Designing a minibinder for a DUF6378 domain-containing protein

A tryptophan stands out on the surface of this DUF6378 domain-containing protein, among hydrophobic neighbours bordered by acidic side chains. That patch is the site for a 70-residue minibinder. All structures and outcomes here come from computer prediction, and real binding may differ.

Target sequence: MTESILQEAQRLIHGQRNKDYGHPRENFGHTAALFSAYLGIEVTMLDVAQLMMLLKMSRQHGTGYHRDSTTDIAGYAGCIERCYDEPVDVIEGEVVQRQWLSLADVPAGVIVTDRASNSKDLWRISAHSGLLEIKFEDENHWDDDTAHRSGSPLTDWDNFGPFTEVLA

Starting binder sequence: QYDPLQVAFRSVFALHRAGIPAALVALEGNRFRLQLPDGRVLDAELDGSIVRFTLHDGDRTRTAEVDLDN

Structure prediction before any mutation:
């Protein structure tokens, strides 16, 4: 019967609110785009979530403690985690994270990672050059594949697949 | 500590940066094999931080070790 605030927030952001508003990355991303257009400045998903927390804090400042407002604040913190730390495809059959068997099929500009366990190296076909670029986790720049520039096929990389879309 | 698939990936990319098109053709446990141009094959065995490479060039072989920690 009596859930804690944290238990209720966890249930709501993965249940009813997800059903009503969609995944928070999509919902807050949409809201952020609308605010940005209206205000003429960049508003991020993080800004949206934090602004909603401030509204709930303001309500409690005026009225005193309300469990629902506190639950909502915890819920927005959980939504931030869902925006930045969850993969796009969290459950089979709901939202399908795009995968390709070959880099040759990956659209230009799409960032992917290989099948290696715990790999954080990133791959893309540059939308500007058309060349394969790789960013290693321990570096802060993209390197192009010299052999691909010289005509080697992208299928040289197939056994590192499947390649899974990385959403930021 | 070191993932053999990740070591293979970095090995292939290093060869590609040198302009040598290579492809991963087998990986099992801590061993992998790269196909190189002109029928050459590069075998590798990961042991802790040490990678032992064996280059097969026809009937000739050459070996080298690389310490990933250095």
């Amino acid at each position: 019967m009596t859930e804690s605030i944290l238990q209720e927030a966890q249930r709501l952001i993965h249940g009813q609110r997800n059903k009503d508003y969609g995944h928070p990355r999509e919902n807050f991303g949409h809201t952020a785009a609308l605010f940005s257009a209206y205000l003429g400045i960049e508003v991020t998903m993080l800004d949206v979530a934090q602004l909603m927390m401030l509204l709930k804090m303001s309500r409690q400042h005026g009225t005193g403690y309300h469990r629902d407002s506190t639950t909502d604040i915890a819920g927005y913190a959980g939504c931030i985690e869902r925006c930045y730390d969850e993969p796009v495809d969290v459950i089979e059959g709901e939202v399908v994270q795009r995968q390709w068997l070959s880099l040759a099929d990956v659209p230009a500009g799409v960032i992917v990672t290989d099948r290696a366990s715990n790999s954080k190296d990133l791959w893309r076909i540059s939308a500007h050059s058309g060349l394969l670029e790789i960013k290693f986790e321990d570096e802060n720049h993209w390197d192009d594949d010299t052999a691909h520039r010289s005509g080697s096929p992208l299928t040289d990389w197939d056994n590192f697949g499947p390649f899974t879309e990385v959403l930021a | 500590q070191y993932d053999p698939l990740q070591v293979a990936f970095r090995s292939v990319f290093a060869l590609h940066r040198a302009g040598i098109p290579a492809a991963l053709v087998a990986l099992e446990g801590n061993r992998f094999r790269l196909q190189l141009p002109d029928g050459r094959v590069l075998d590798a065995e990961l042991d802790g931080s040490i990678v032992r490479f064996t280059l097969h060039d026809g009937d000739r072989t050459r070996t080298a070790e690389v310490d990933l920690d250095n």

Below, residues numbered above 100 belong to the target and the rest to the binder. The binder's first helix lays Phe9, Val12 and Phe13 against the tryptophan, Trp157, and nearby side chains, while its first strand runs past Asp156, Asn159 and Phe160. Each step mutates the working design, meaning the best so far, and is compared with it.

1. How does methionine in place of Val12 rate as a change to binding? Strongly beneficial, the prediction says. Valine, on the first helix, rests against Trp157 and Phe160. Methionine keeps that packing and also reaches Asp156, so its longer, flexible side chain probably fills the space better. Met12 joins the working design.

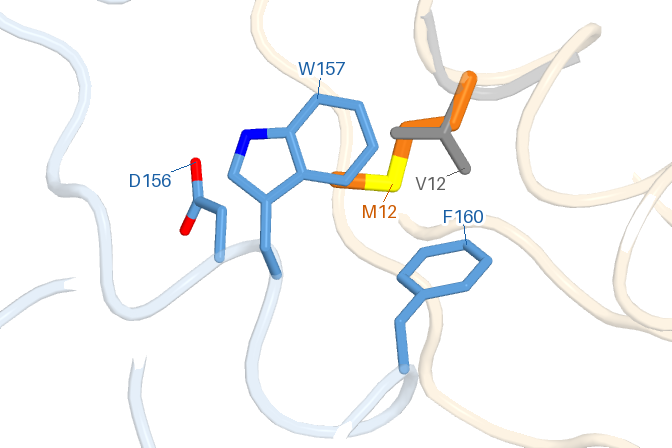
Methionine (orange) in place of the binder's Val12 (gray), with the target's Asp156, Trp157 and Phe160 in blue. In every panel, a dashed line is a polar contact in that particular model; some don't hold up in repeat predictions, and the text doesn't count them.

2. Is arginine in place of Leu5 positive, negative or null for affinity? It is predicted to be strongly negative. Leucine, near the start of the helix, packs against Arg115, Ala116 and Phe160. Arginine gives up Arg115 but gains a salt bridge to Asp114 and hydrogen bonds to the backbone of Phe160 and Gly161. These favorable-looking contacts do not explain the loss. Leu5 stays.

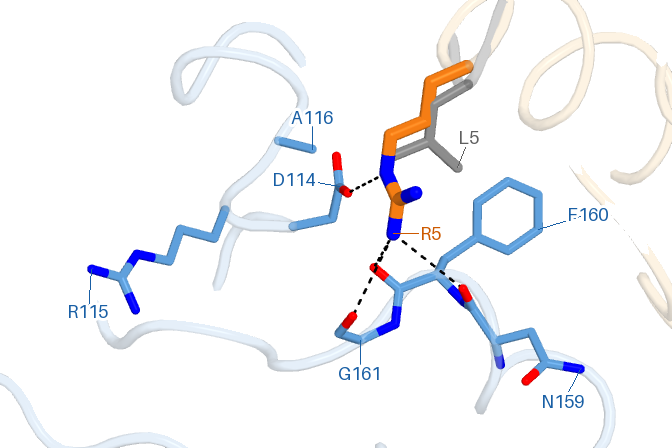
Arginine in place of Leu5, near the target's Asp114, Arg115, Ala116 and Phe160.

3. Is the variant with arginine in place of Gln6 an improvement on the working design? Yes, predicted binding improves. In the working design this helix glutamine only grazes Asn118 and Ser119. Arginine forms salt bridges with Asp114 and Asp121 and a hydrogen bond to Ser119, which suggests that a long, positive side chain suits this acidic edge. Arg6 is carried forward.

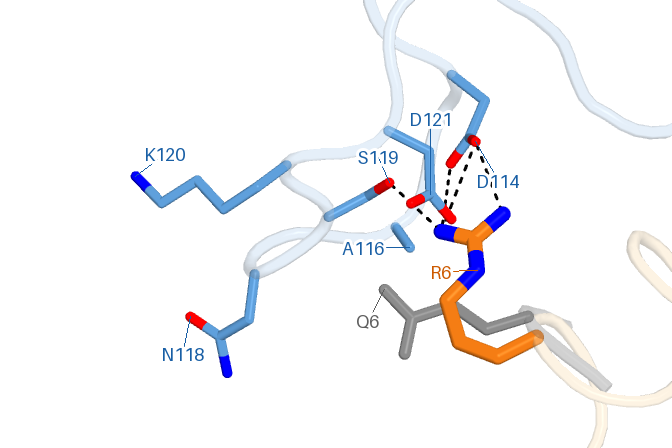
Arginine in place of Gln6, with the target's Asp114, Ser119 and Asp121.

4. Does asparagine in place of Asp47 improve recognition of the target? No, modelled recognition is about the same. The position lies on the third strand, where neither side chain makes lasting contact with the target, so removing the charge seems to matter little. Asp47 stays.

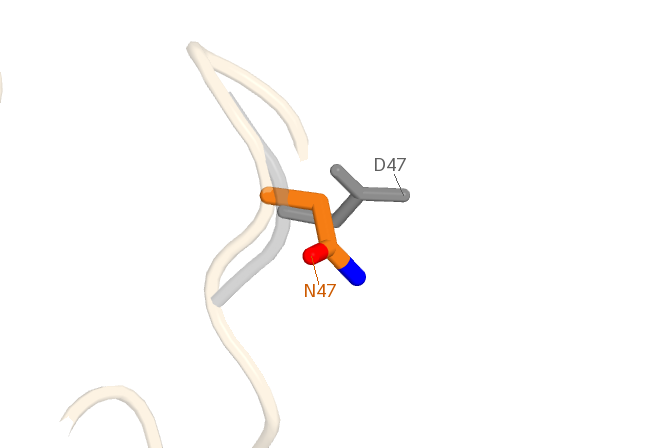
Asparagine in place of Asp47, with no target residue close enough to show.

5. How do alanine in place of Leu5, tryptophan in place of Arg6, asparagine in place of Met12 and valine in place of Phe13 rate together? They are expected to be very harmful. The variant has no reliable modelled placement on the target, so its contacts are unknown. Trimming the helix's hydrophobic face while removing Arg6's charge is a plausible cause, but no single mutation can be blamed. None is kept.

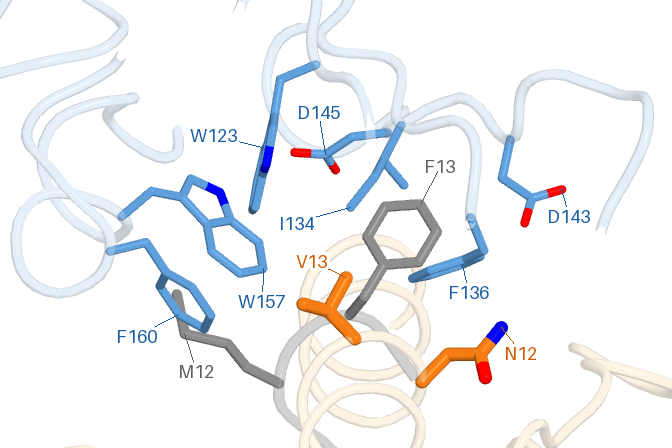
Valine in place of Phe13 and asparagine in place of Met12, with the target's Ile134, Phe136, Trp157 and Phe160.

6. What is the effect on affinity of glutamate in place of Arg6, tyrosine in place of Phe9, tyrosine in place of His16 and asparagine in place of Gly19? The computed effect is strongly negative. Glu6 sets a negative charge beside Asp121, where arginine makes a salt bridge. Tyr9 hydrogen-bonds to Asp121 but leaves Ile134 and Trp157, and Tyr16 trades bonds to Asp145 and Ala147 for one to Asp156. Asn19, in a loop, bonds to His148. Repulsion and lost packing may outweigh the new bonds, and the set is dropped.

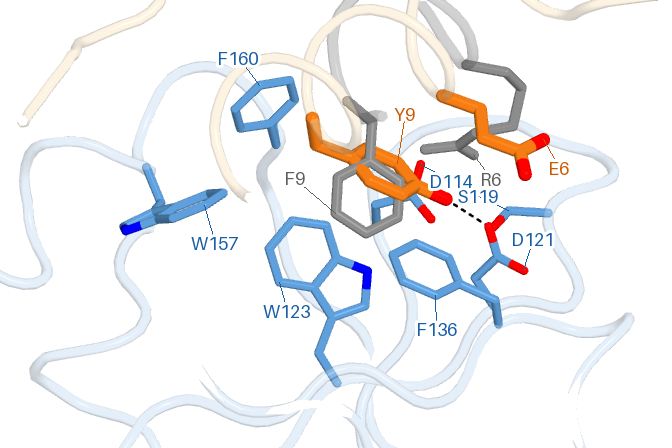
Tyrosine in place of Phe9 and glutamate in place of Arg6, near the target's Asp114, Asp121, Trp123 and Phe136.

7. With Arg6 now present, is arginine in place of Leu5 an improvement? No, the model makes it a long step backward. Arg5 keeps leucine's contact with Ala116, loses Phe160 and sits close to the like charge of Arg115. Arg6 also loses its salt bridge to Asp114. In this setting the new arginine apparently finds no acidic partner and unsettles its neighbour. Leu5 stays.

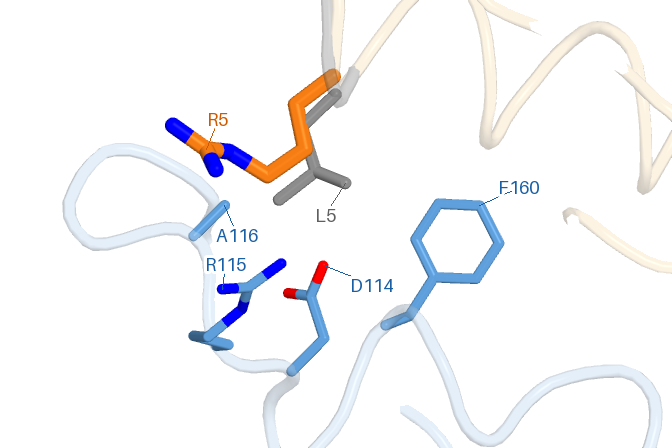
Arginine in place of Leu5, with the target's Asp114, Arg115, Ala116 and Phe160.

8. Does recognition improve with tryptophan in place of Phe13, arginine in place of Gly19, tyrosine in place of Ala23 and histidine in place of Val25? No, it is predicted to worsen. Trp13 touches the same residues as phenylalanine, and Tyr23 and His25 on the first strand add no partners. Arg19 packs against Thr146 but lies near the positive Arg149, while Arg17 loses its salt bridge to Asp143. The added bulk seems to buy little, and the working design stands.

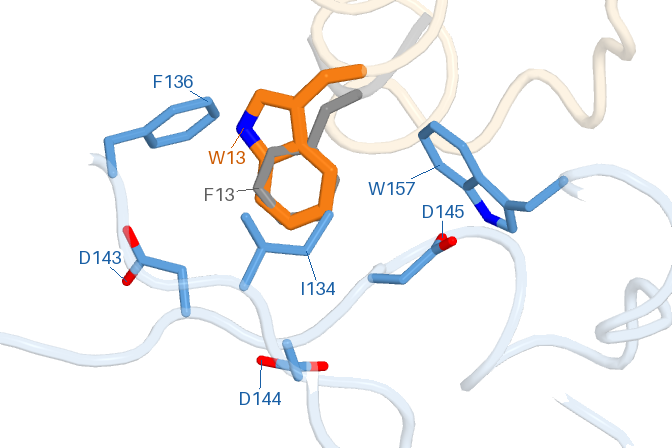
Tryptophan in place of Phe13, among the target's Ile134, Phe136, Asp143, Asp145 and Trp157.

9. How would you rate phenylalanine in place of Leu5, glutamine in place of Met12, serine in place of Arg17 and glutamate in place of Ala23? As harmful, going by the prediction. Phe5 adds contact with Asp114, and Gln12 still lies against Trp157 and Phe160 while bonding to the backbone of Asp156. However, Ser17 cannot keep arginine's salt bridge to Asp143, and Glu23 brings a negative charge up to Asp156. A poorer charge match may be responsible. All are discarded.

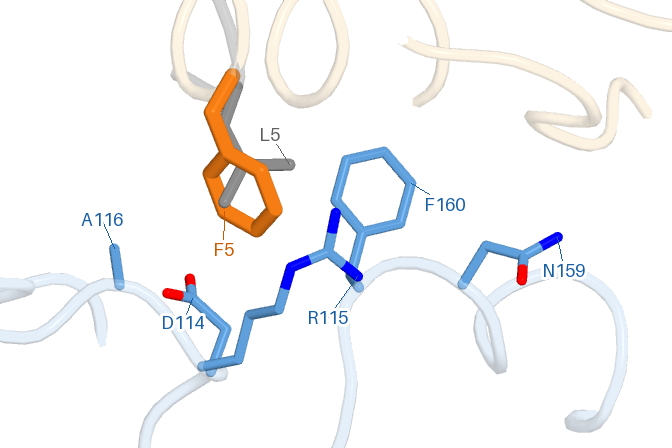
Phenylalanine in place of Leu5, beside the target's Asp114, Arg115, Ala116 and Phe160.

10. Is glutamate in place of Leu27 positive, negative or null for affinity? Strongly negative, as modelled. This first-strand leucine just brushes Arg115, whereas glutamate forms a salt bridge with it. Elsewhere, Arg6 loses its hydrogen bond to Ser119. That hardly accounts for so large a drop, but it shows that a new salt bridge need not improve a prediction. Leu27 stays.

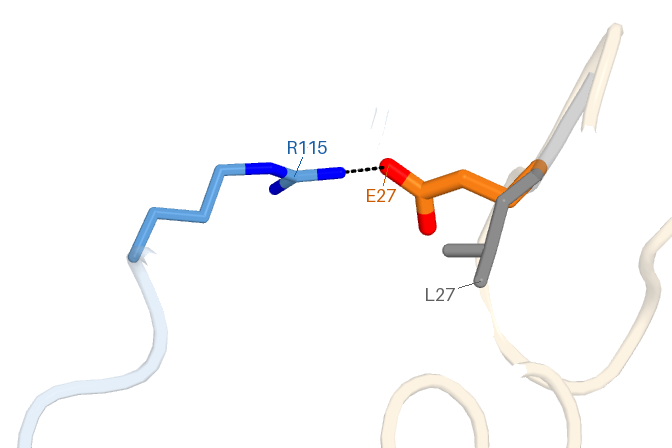
Glutamate in place of Leu27, next to the target's Arg115.

11. Is a variant with glutamate in place of Ala8, glutamine in place of Arg10, isoleucine in place of His16 and alanine in place of Leu27 an improvement? No, its predicted binding is far worse. The model cannot place it with confidence, so only the old contacts are known. Ala8 lies against Phe160, Arg10 pairs with Asp138, His16 hydrogen-bonds to Asp145, and Leu27 skims Arg115. Putting a charge by an aromatic ring and removing those polar partners could each contribute. Nothing is carried forward.

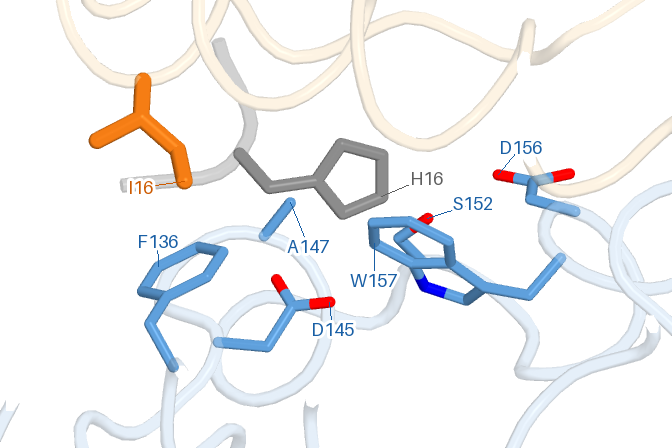
Isoleucine in place of His16, with the variant laid onto the earlier design's pose near the target's Asp145, Ala147 and Trp157.

12. Does arginine in place of Ala14 improve recognition? No, computed recognition worsens sharply. Although this position is on the first helix, neither residue holds a contact with the target. Arg6 loses its salt bridge to Asp114, so the effect may be indirect, perhaps through how the helix sits within the binder. Ala14 stays.

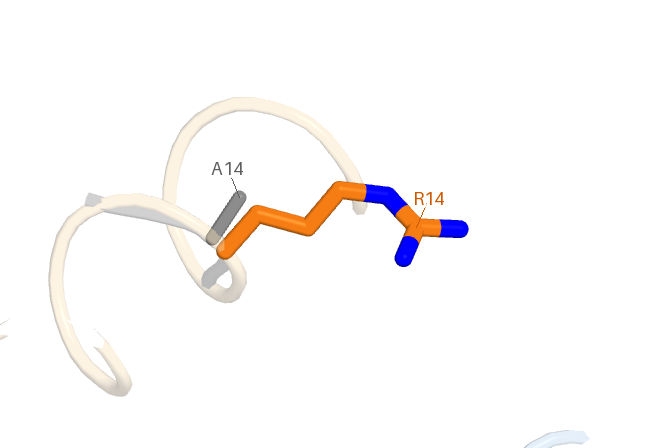
Arginine in place of Ala14, with no target residue near enough to draw.

13. How does tyrosine in place of Leu24 rate as a change to binding? It is expected to be very harmful. Both side chains pack against Asn159 and Phe160, but with tyrosine the backbone hydrogen bond to Asn159 disappears. Ala8 also comes away from Phe160, and Ala23 from Asp156. The larger ring probably props the first strand away from the target. Leu24 stays.

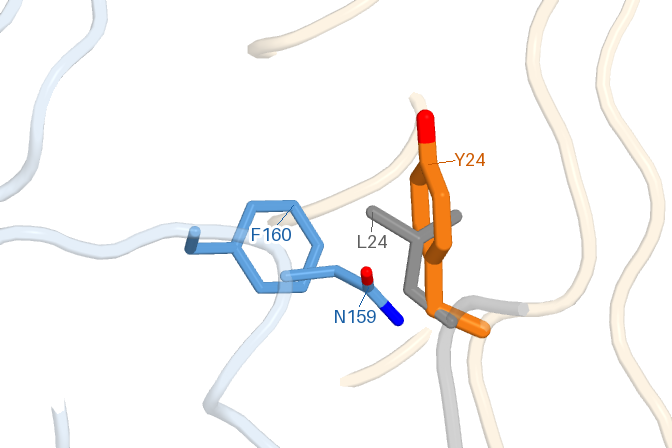
Tyrosine in place of Leu24, against the target's Asn159 and Phe160.

14. Is tyrosine in place of Phe13 positive, negative or null for affinity? The prediction is strongly negative. Tyrosine still meets Ile134, Phe136 and Trp157, but loses phenylalanine's packing along Asp143, Asp144 and Asp145. Arg17 also loses its packing against Asp143 and its backbone bond to Thr146. The added hydroxyl appears to fit poorly here and gains no hydrogen bond to the target. Phe13 stays.

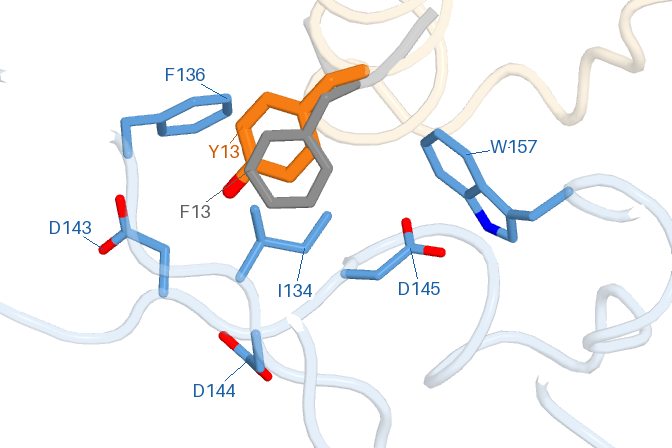
Tyrosine in place of Phe13, with the target's Ile134, Phe136, Asp143, Asp144, Asp145 and Trp157.

15. Do lysine in place of Arg6, tyrosine in place of His16, lysine in place of Arg17 and tyrosine in place of Leu24 make an improvement? No, together they are a large setback for predicted binding. The lysines keep salt bridges to Asp121 and Asp143, but lose arginine's links to Asp114, Ser119, Asp144 and Thr146. Tyr16 again swaps Asp145 for Asp156, and Tyr24 again lacks the backbone bond to Asn159. Since Tyr24 fares badly alone, the others' share is uncertain. The set is dropped.

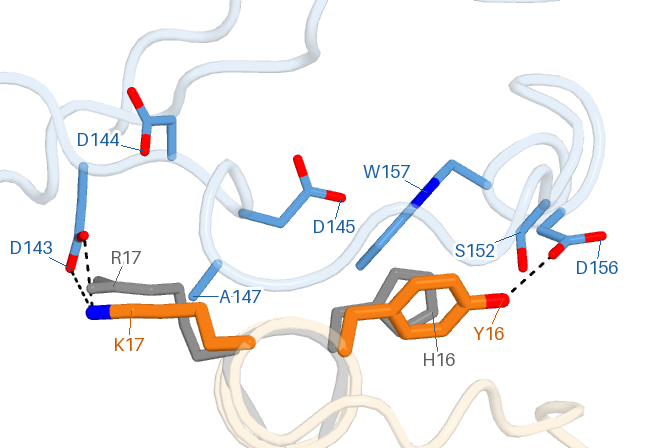
Tyrosine in place of His16 and lysine in place of Arg17, near the target's Asp143, Asp145, Asp156 and Trp157.

16. Does recognition improve with arginine in place of Leu5, isoleucine in place of Phe9, aspartate in place of Gly39 and asparagine in place of Asp47? Yes, modelled recognition improves. Arg5 now pairs with Asp114 and Asp121, bonds to Ser119 and keeps leucine's contact with Phe160. Arg6 leaves Asp114 and Ser119 for Phe136 and Asp138, and Arg10 pairs with Glu139. Ile9 gives up Asp121 and Ile134 but retains the aromatic contacts, while Asp39, in a loop, and Asn47 have no steady partners. The smaller Ile9 may make room for the arginines to rearrange, though this step cannot separate the causes. All four mutations enter the working design.

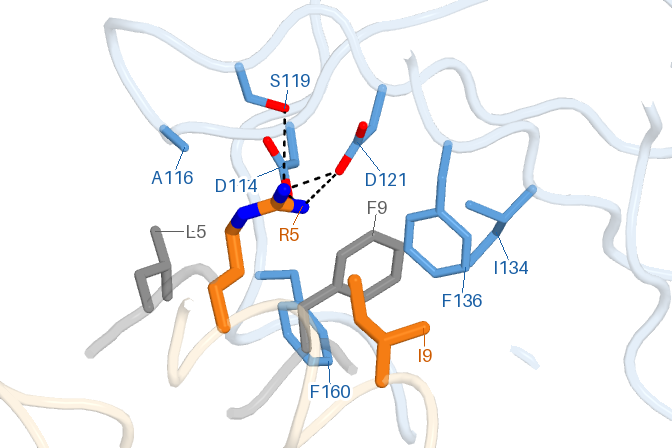
Isoleucine in place of Phe9 and arginine in place of Leu5, with the target's Asp114, Ser119, Asp121, Phe136 and Phe160.

17. How do methionine in place of Arg5, methionine in place of Arg10, tyrosine in place of Met12 and asparagine in place of His16 rate together? They are computed to be very harmful. The binder shifts on the target, and the methionines forfeit the salt bridges to Asp114, Asp121 and Glu139. Tyr12 leaves Asp156 and Phe160 for Asp145 and His148, while Asn16 gives up Ser152 and Trp157 and bonds to nearby target backbone. The new contacts apparently fail to replace the old, and none of the mutations is kept.

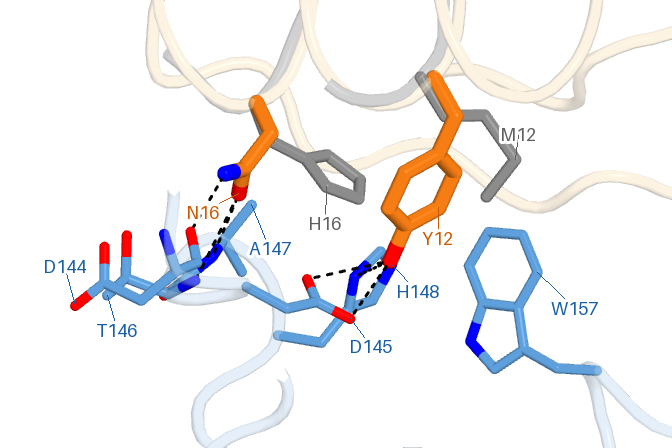
Asparagine in place of His16 and tyrosine in place of Met12, with the old binder laid onto the new pose near the target's Asp145, His148 and Trp157.

18. Is leucine in place of Arg5 positive, negative or null for affinity? Strongly negative, by prediction. Leucine keeps Phe160 but cannot bond to Asp114, Ser119 or Asp121, and Arg6 loses Phe136 and Asp138. This reversal isolates Arg5 as important to the working design, despite its poor showing in steps 2 and 7. Its value seems to depend on its surroundings, most plausibly Ile9. Arg5 stays.

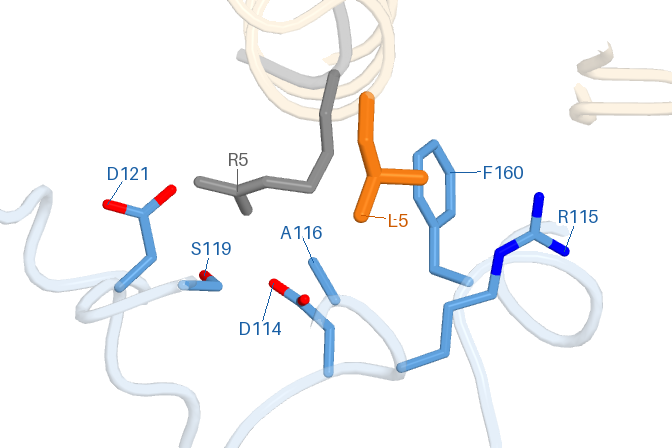
Leucine in place of Arg5, near the target's Asp114, Ser119, Asp121 and Phe160.

19. Is the variant with asparagine in place of Arg5 an improvement? No, it is a step backward in predicted binding. Asparagine hydrogen-bonds to Asp114 and touches Ala116, but misses Ser119, Asp121 and Phe160. Arg6 again loses Phe136 and Asp138. A short, neutral side chain seems to replace only part of what arginine does here, so Arg5 stays.

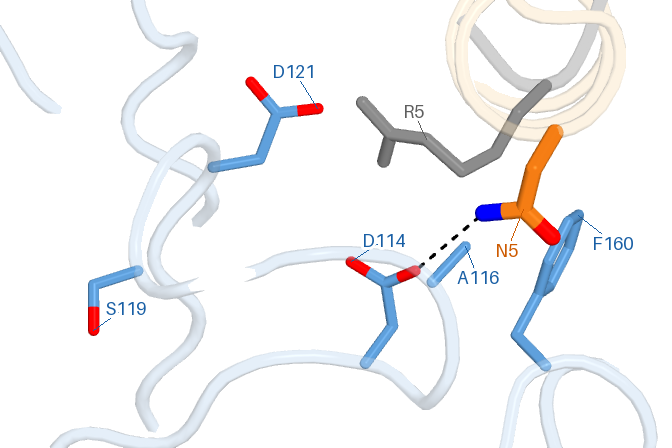
Asparagine in place of Arg5, with the target's Asp114, Ala116, Ser119 and Asp121.

The best design overall is the one from step 16, which carries Arg5, Arg6, Ile9, Met12, Asp39 and Asn47. Its interface is modelled with confidence, and it is predicted to bind far better than the starting design.

Final binder sequence: QYDPRRVAIRSMFALHRAGIPAALVALEGNRFRLQLPDDRVLDAELNGSIVRFTLHDGDRTRTAEVDLDN

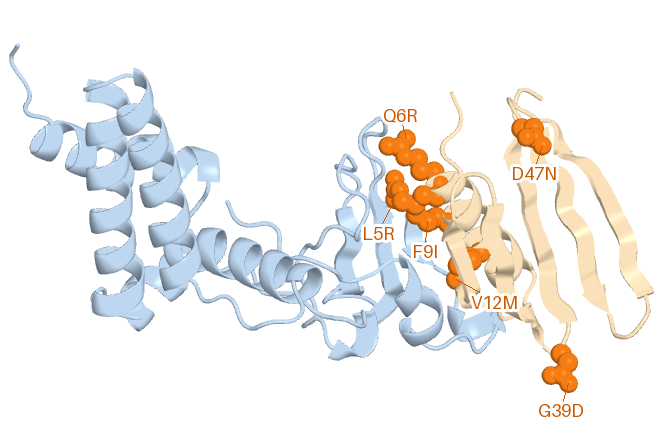
The final complex, with the target in pale blue, the binder in pale orange and the side chains that differ from the start as orange spheres.

What does this target want from a binder? The predictions favor a helix with a close-fitting hydrophobic face: isoleucine at 9 against Trp123, Phe136, Trp157 and Phe160, flexible methionine at 12 across Trp157 and Phe160, and phenylalanine at 13 against Ile134 and Trp157. At the acidic border they favor arginines at 5, 6 and 10, facing Asp114, Asp121, Asp138 and Glu139, although Arg5 helps only in the design that also has Ile9. His16, bonded to Asp145 and Ser152, and Arg17 stay in place, but their replacements are tested only in groups. On the first strand, Leu24 packs against Asn159 and Phe160 while leaving the backbone free to hydrogen-bond.

The predictions argue against tyrosine at 13 or 24, arginine at 14 and glutamate at 27. Less certainly, they also disfavor acidic side chains facing Asp121 or Asp156, and stripping several helix contacts at once.